Researcher: The target is the delta subunit of coenzyme F420-reducing hydrogenase from Archaeoglobaceae.

Target sequence: MTRILGFACQWCAYKAIDLAGQLKLTYPDSIRIVRVPCSGRVDAELILSAFKEGFDGVFVAGCPENECHYRCGNVYAERRVKILKSMLHSMNIEPTRLEFVGISSSDAPGFVRFARMFHERIEKLGKRW

Starting minibinder sequence: QHVKNAVYTKKEMLEDVDEMVEIGREESGIEYEAPEKDENISKEEYEKKAEKVFLKILKEFAKRLKKNGIKFRYSIN

The two are predicted to dock like this:
């Protein structure tokens, strides 16, 4: 069964996910959400450990580029995901198994669209990593 | 247990080195030095410096991953 882990910044993306629940907007049950104080604290070790634990896909959901709520490390998180995708590629692992997404705190529909797209992507990729 | 080999081409390493340095500093607290793109430095000297720092960062990263049970090997072709 497909397993996806999402790290969500408490200031932006986690609020949007919470709002999705309040609005009864559903997303795939393959996705487990972990709230983090800041997307910049989601380091490479955490992301790679998730793949080791058997997750098929990982995303980091942070503040949009121009909406850093507390001047958190969303720029660092986005850069980190970019370099980690390069590392996955060099390891012959599909880099699109890992994604960064910027989600405003009010954008529950945006999160749901991302979650459904990402779920479908990971299902197509399967467990071959 | 999965052993993963990261095989970088020289081109891939050069494209990523600046971002790798930023990530390396952030994750380890080590003040790695990015190679400078400077008209006074030959292409060969720049590439040599870039490869050296890139490998240092990968070595530290591999050490941290090993602590968490992830075997990580790397090379630049």
């Amino acid at each position: 069964m497909t397993r996806i882990l999402g790290f969500a910044c408490q200031w932006c993306a986690y609020k949007a996910i919470d709002l999705a629940g309040q609005l009864k907007l559903t997303y795939p049950d393959s996705i487990r959400i972990v709230r983090v104080p800041c997307s910049g604290r989601v380091d490479a070790e955490l992301i790679l450990s998730a793949f080791k634990e058997g997750f098929d896909g990982v995303f980091v959901a942070g503040c949009p580029e121009n909406e850093c709520h507390y001047r958190c490390g969303n720029v660092y998180a986005e850069r980190r995901v970019k370099i980690l995708k390069s590392m996955l590629h060099s390891m012959n692992i599909e880099p699109t198994r890992l994604e960064f997404v910027g989600i405003s705190s009010s954008d529950a529909p945006g999160f749901v669209r991302f979650a459904r797209m990402f779920h479908e992507r990971i299902e197509k990729l399967g467990k071959r990593w | 247990q999965h052993v993963k080999n990261a095989v970088y081409t020289k081109k891939e390493m050069l494209e990523d080195v600046d971002e790798m340095v930023e990530i390396g500093r952030e994750e380890s607290g080590i003040e790695y030095e990015a190679p400078e793109k400077d008209e006074n430095i030959s292409k060969e000297e720049y590439e040599k410096k870039a490869e050296k720092v890139f490998l240092k960062i990968l070595k530290e990263f591999a050490k941290r991953l090993k602590k968490n049970g992830i075997k990580f090997r790397y090379s630049i072709n």

Modeller: All structures and binding changes here are computed predictions, not laboratory measurements.

Researcher: What would you expect N to V at position 5, in the binder's first strand, to do to binding?

Modeller: Probably nothing, so the starting design remains the current lead. Neither version is placed reliably on the target, which leaves their contacts unknown.

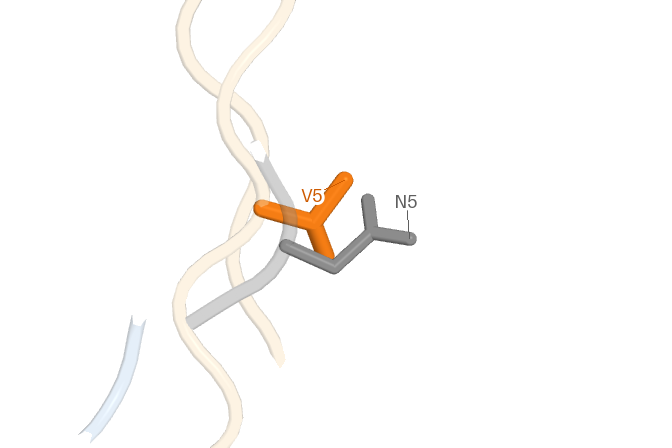
N to V at binder position 5, old side chain gray and new orange; target residues, otherwise blue, are too distant to appear. Only one of the repeated predictions is pictured each time, with dashes for its possible hydrogen bonds; the text goes by what most predictions agree on, which may be fewer bonds.

Researcher: True or false: D to E at position 16, in the binder's first helix, would favor binding.

Modeller: False; it is predicted to disfavor binding. Glutamate keeps the charge and adds length, but without a dependable pose the cause is unclear.

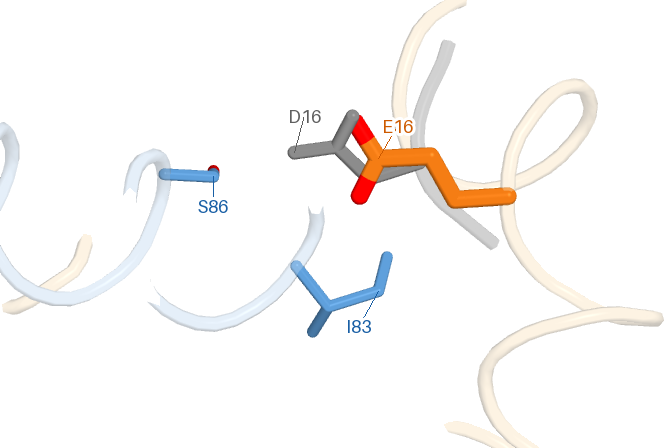
D to E at binder position 16, with target I83 and S86.

Researcher: Would the mutant with G to Q at position 69, in a binder loop, bind more weakly or more strongly?

Modeller: More weakly, most likely. Its placement is also uncertain, so no contact explains the loss.

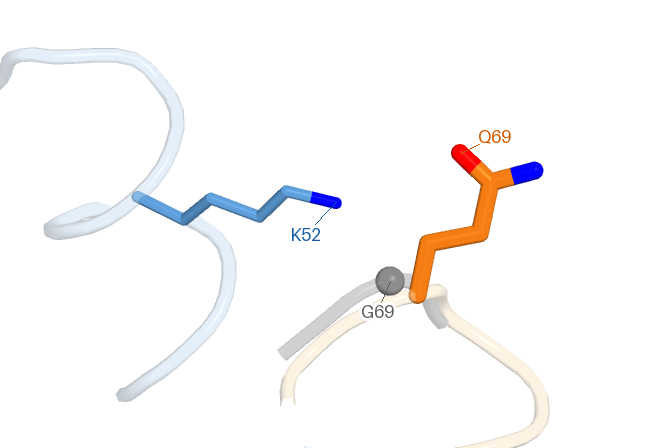
G to Q at binder position 69, with target K52.

Researcher: Would E to K at position 27, in the binder's first helix, make it bind any differently?

Modeller: Yes, more weakly, by prediction. The charge reversal may be responsible, though the docking remains unresolved.

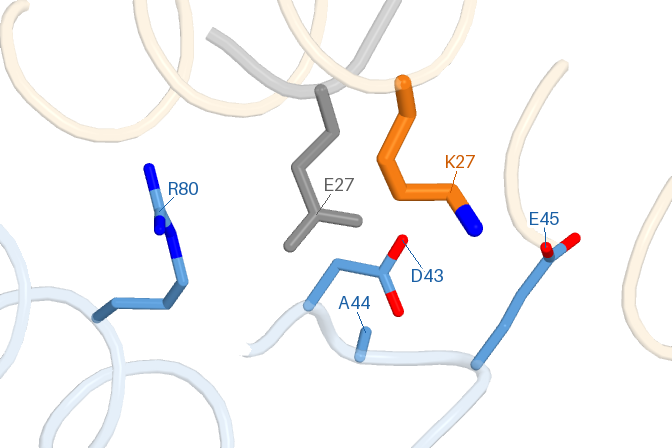
E to K at binder position 27, with target D43, A44, E45 and R80.

Researcher: Would F to W at position 61, in the binder's second helix, be expected to raise or lower binding?

Modeller: Neither, most likely. The larger ring still leaves the binder without a settled position.

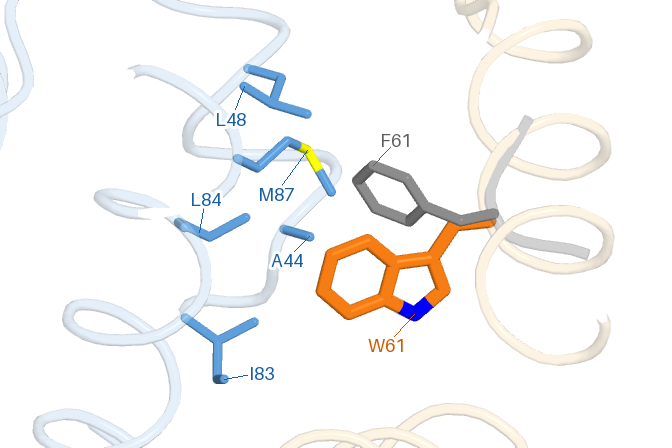
F to W at binder position 61, with target A44, L48 and M87.

Researcher: What do you expect from A to V at position 6, in the binder's first strand?

Modeller: Probably weaker binding. A branched side chain may need more room than is available, but the pose is too uncertain to tell.

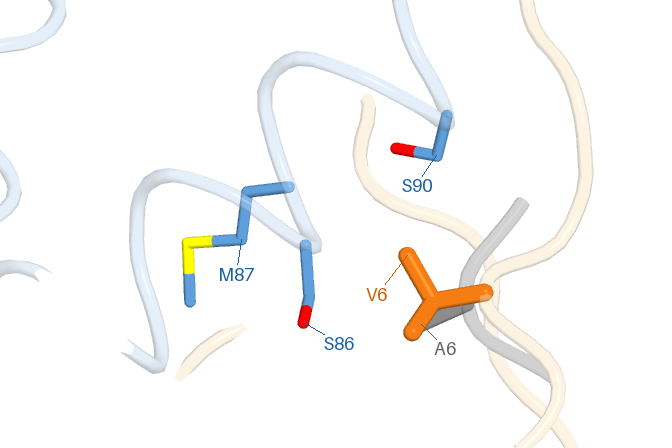
A to V at binder position 6, the old binder overlaid on the new pose, with target S86, M87 and S90.

Researcher: True or false: E to Q at position 12, in the starting design's first helix, would favor binding.

Modeller: True, and the predicted gain is large, so this mutant becomes the current lead. It has a defined pose, with binder Q12 hydrogen bonding to both the side chain and backbone of target S86. An amide can donate a hydrogen bond to a backbone carbonyl, which a charged carboxylate cannot, and that may explain the gain.

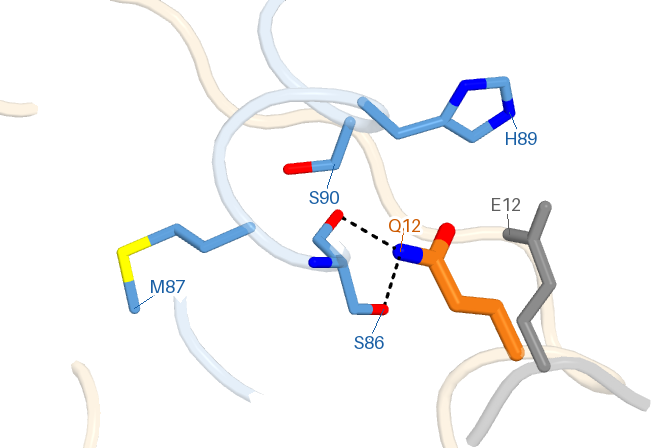
E to Q at binder position 12, with target S86, M87, H89 and S90.

Researcher: Binder I23, in the same helix, rests against target R80. Would I to F at position 23 make binding weaker or stronger?

Modeller: Much stronger, most likely, and the substitution is kept. F23 touches target I83 as well as R80, so the ring probably covers more nonpolar surface. Elsewhere, binder A6 meets target M91 and binder E19 forms a salt bridge with target K82, while some contacts go, including binder D16 against target I83.

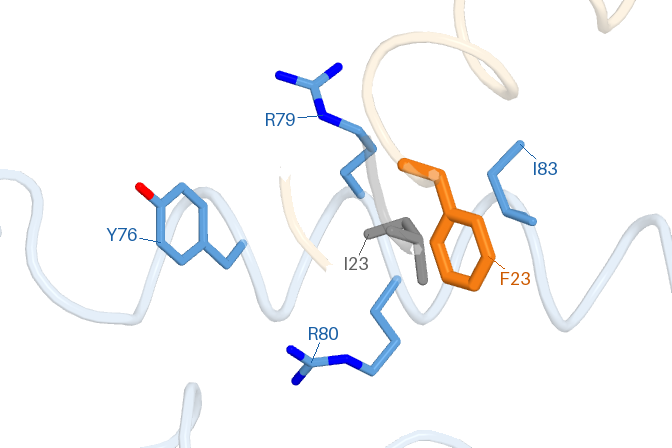
I to F at binder position 23, with target Y76, R79, R80 and I83.

Researcher: Binder K4, in the first strand, touches target M91. Would K to F at position 4 change binding?

Modeller: Yes, it is predicted to strengthen it, and this substitution joins the current lead. F4 nestles among target L48, F51, K52, M91, I93 and W129, a largely hydrophobic pocket that plausibly suits a ring better than a charged amine. Binder D16 also regains target I83, although binder E19 loses some packing.

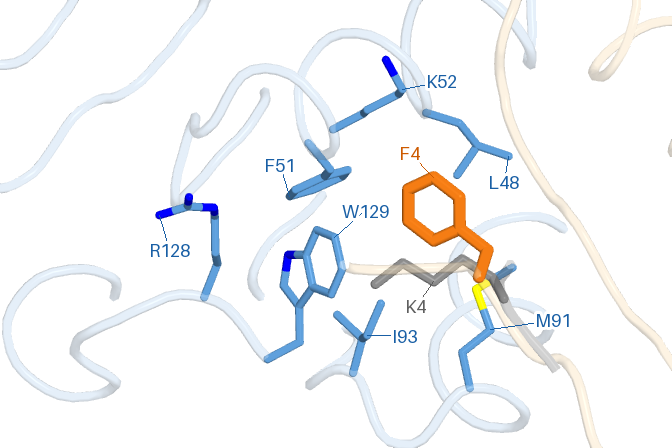
K to F at binder position 4, with target L48, F51, M91, I93 and W129.

Researcher: In the current lead, E27 hydrogen bonds to the backbone of target A44 and forms a salt bridge with target R80. Would E to D at position 27 raise or lower binding?

Modeller: It would likely do neither, so E27 stays. The shorter D27 makes no lasting target contact, but binder E26 takes up a salt bridge with target R80, which may compensate.

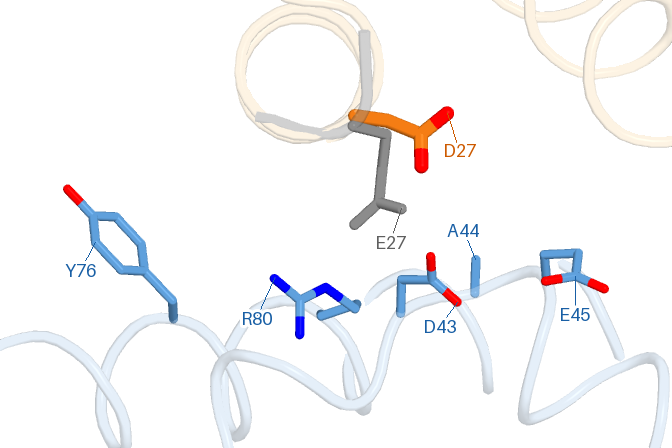
E to D at binder position 27, with target A44 and R80.

Researcher: Binder V7, in the first strand, shares a backbone hydrogen bond with target S90. What should V to I at position 7 do to binding?

Modeller: Probably nothing, and it is not kept. I7 makes the same bond, which joins the main chains and presumably depends little on an extra side-chain carbon.

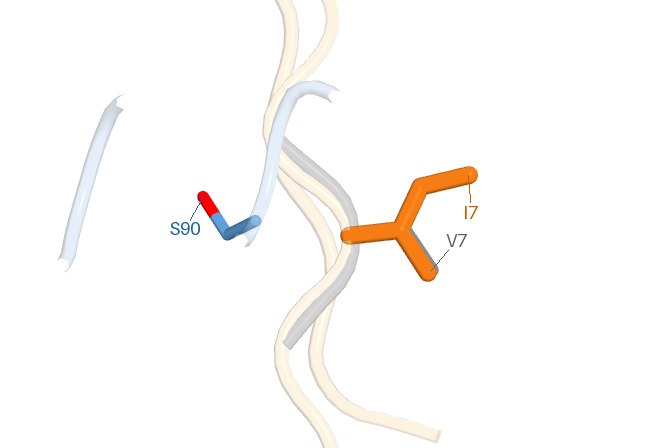
V to I at binder position 7, with target S90.

Researcher: Binder A6 lies against target M91. True or false: A to N at position 6 would favor binding.

Modeller: False; predicted binding falls sharply. N6 still touches M91, but binder F4 loses target F51, binder D16 loses target I83, and binder F23 loses target L84, while new contacts form along the first helix. Since valine also did worse, extra bulk here may shift how the binder sits.

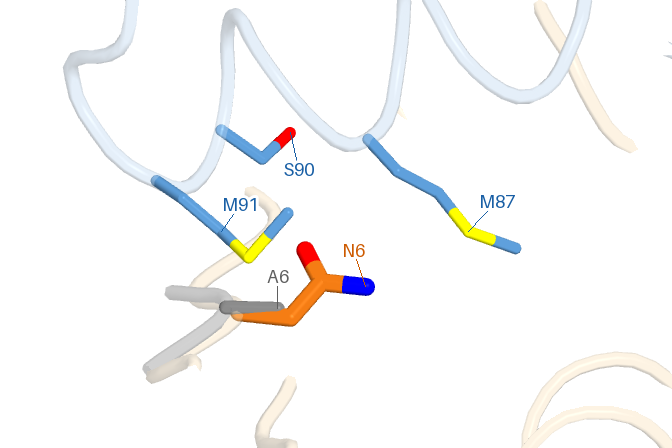
A to N at binder position 6, with target M87, S90 and M91.

Researcher: Binder E19, in the first helix, forms a salt bridge with target R79 and touches target I83. Would E to D at position 19 weaken or strengthen binding?

Modeller: Probably neither, so the current lead stands. D19 keeps I83 and pairs with target K82, while binder E22 picks up R79. These salt bridges appear interchangeable.

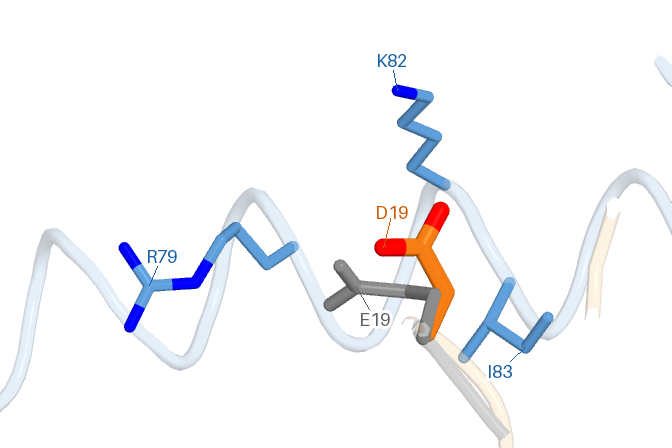
E to D at binder position 19, with target R79, K82 and I83.

Researcher: Binder D16 touches target I83 and hydrogen bonds to target S86. Would the mutant with D to I at position 16 bind any differently?

Modeller: Yes, far more weakly, by prediction. I16 only grazes S86, binder Q12 loses its bond to that residue's backbone, and binder F4 parts from target F51. With glutamate also unfavorable, the site seems to need both aspartate's polarity and its short reach.

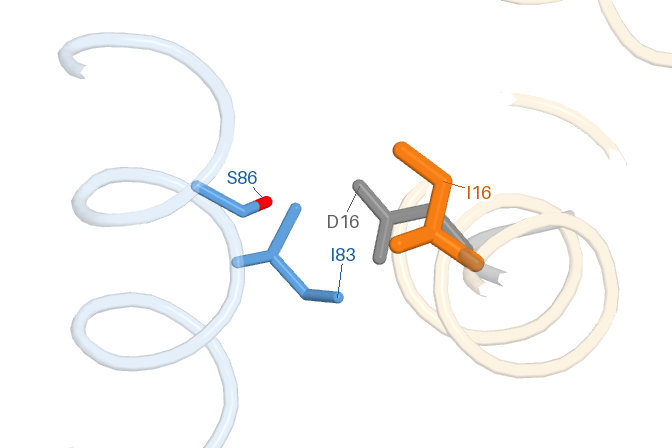
D to I at binder position 16, with target I83 and S86.

Researcher: Binder R64, in the second helix, forms a salt bridge with target E45. Would R to Y at position 64 raise or lower binding?

Modeller: It would likely leave it unchanged, so R64 stays. Y64 lies against E45 and hydrogen bonds to target D43, while binder I70 gains target E45 and L48. These contacts may offset the lost charge pair.

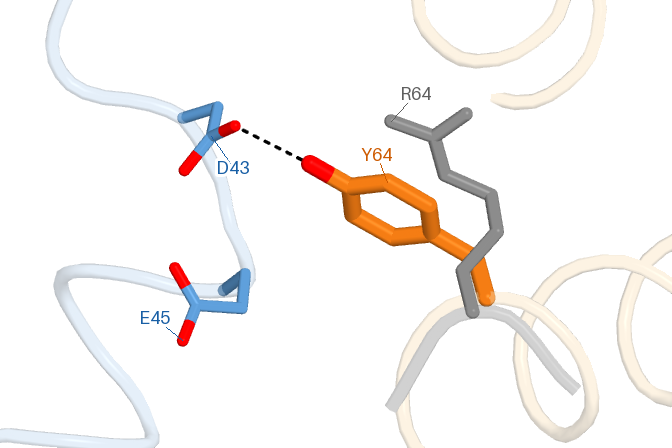
R to Y at binder position 64, with target D43 and E45.

Researcher: Binder G69 just brushes target K52. What would you expect from G to D at position 69?

Modeller: Probably no change in binding, and it is not carried forward. A backbone hydrogen bond now links D69 to K52, but in a loop such a bond may merely replace one to water.

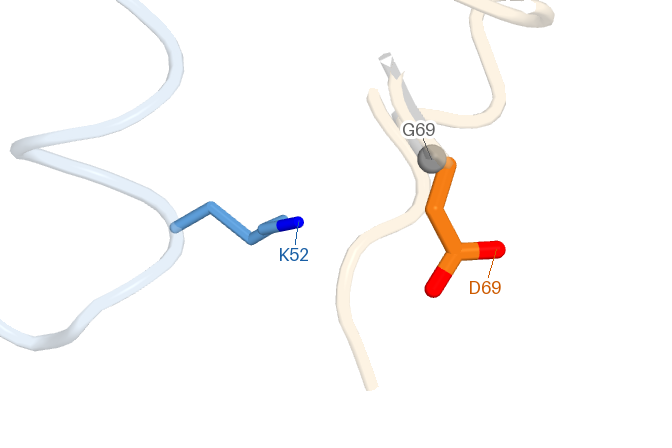
G to D at binder position 69, with target K52.

Researcher: Binder H2, in a loop, touches target W129. True or false: H to I at position 2 would favor binding.

Modeller: False; predicted binding is unaffected, and H2 stays. I2 keeps W129 and adds target K52, but packing so near the chain's end may count for little.

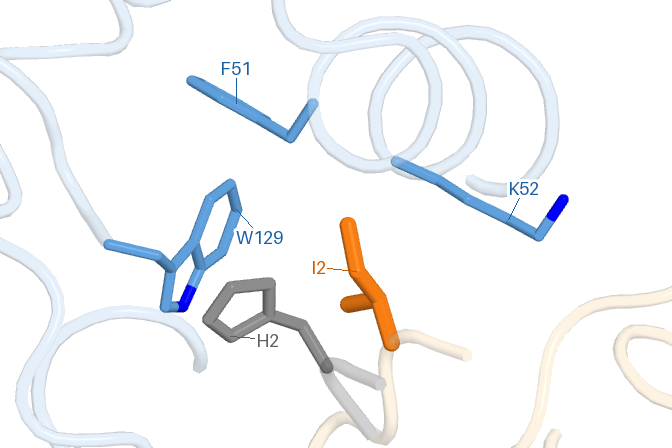
H to I at binder position 2, with target F51, K52 and W129.

Researcher: Given binder R64's salt bridge with target E45, would R to F at position 64 make binding weaker or stronger?

Modeller: Roughly equal, most likely, so the current lead stands. F64 rests on E45, and binder H2 loses target W129. As with tyrosine, the salt bridge appears replaceable.

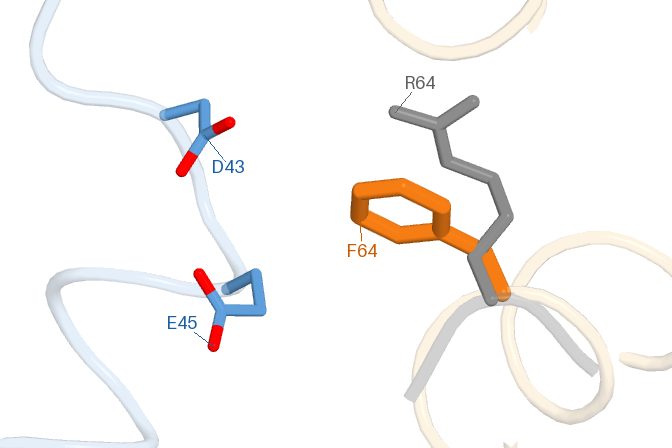
R to F at binder position 64, with target D43 and E45.

Researcher: Which design is best overall?

Modeller: The one combining E to Q at position 12, I to F at position 23 and K to F at position 4. It has a confidently modelled interface and is predicted to bind far better than the start.

Its sequence: QHVFNAVYTKKQMLEDVDEMVEFGREESGIEYEAPEKDENISKEEYEKKAEKVFLKILKEFAKRLKKNGIKFRYSIN

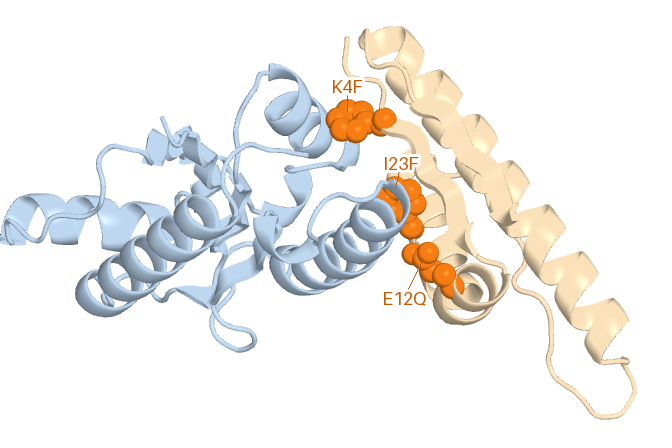
The final complex, target pale blue and binder pale orange, with side chains that differ from the start as orange spheres.

Researcher: What does this target want from a binder?

Modeller: The predictions favor aromatic side chains on its hydrophobic surface: binder F4 in the pocket around target L48, F51 and M91, and binder F23, which finally rests on target A44, I83, L84 and M87. Binder Y8, F61 and F72 add packing around M87. They also favor a precise polar fit to target S86, from an amide at binder position 12 and a short acid at 16, alongside the backbone bond between binder position 7 and target S90.

Binder positions 2, 7, 19 and 64 tolerate the substitutions tried, and extra contacts alone do not ensure a gain. The predictions argue against enlarging binder A6, or making D16 longer or nonpolar. Lysine at 27 and glutamine at 69 are also disfavored, though that evidence comes only from designs with uncertain poses.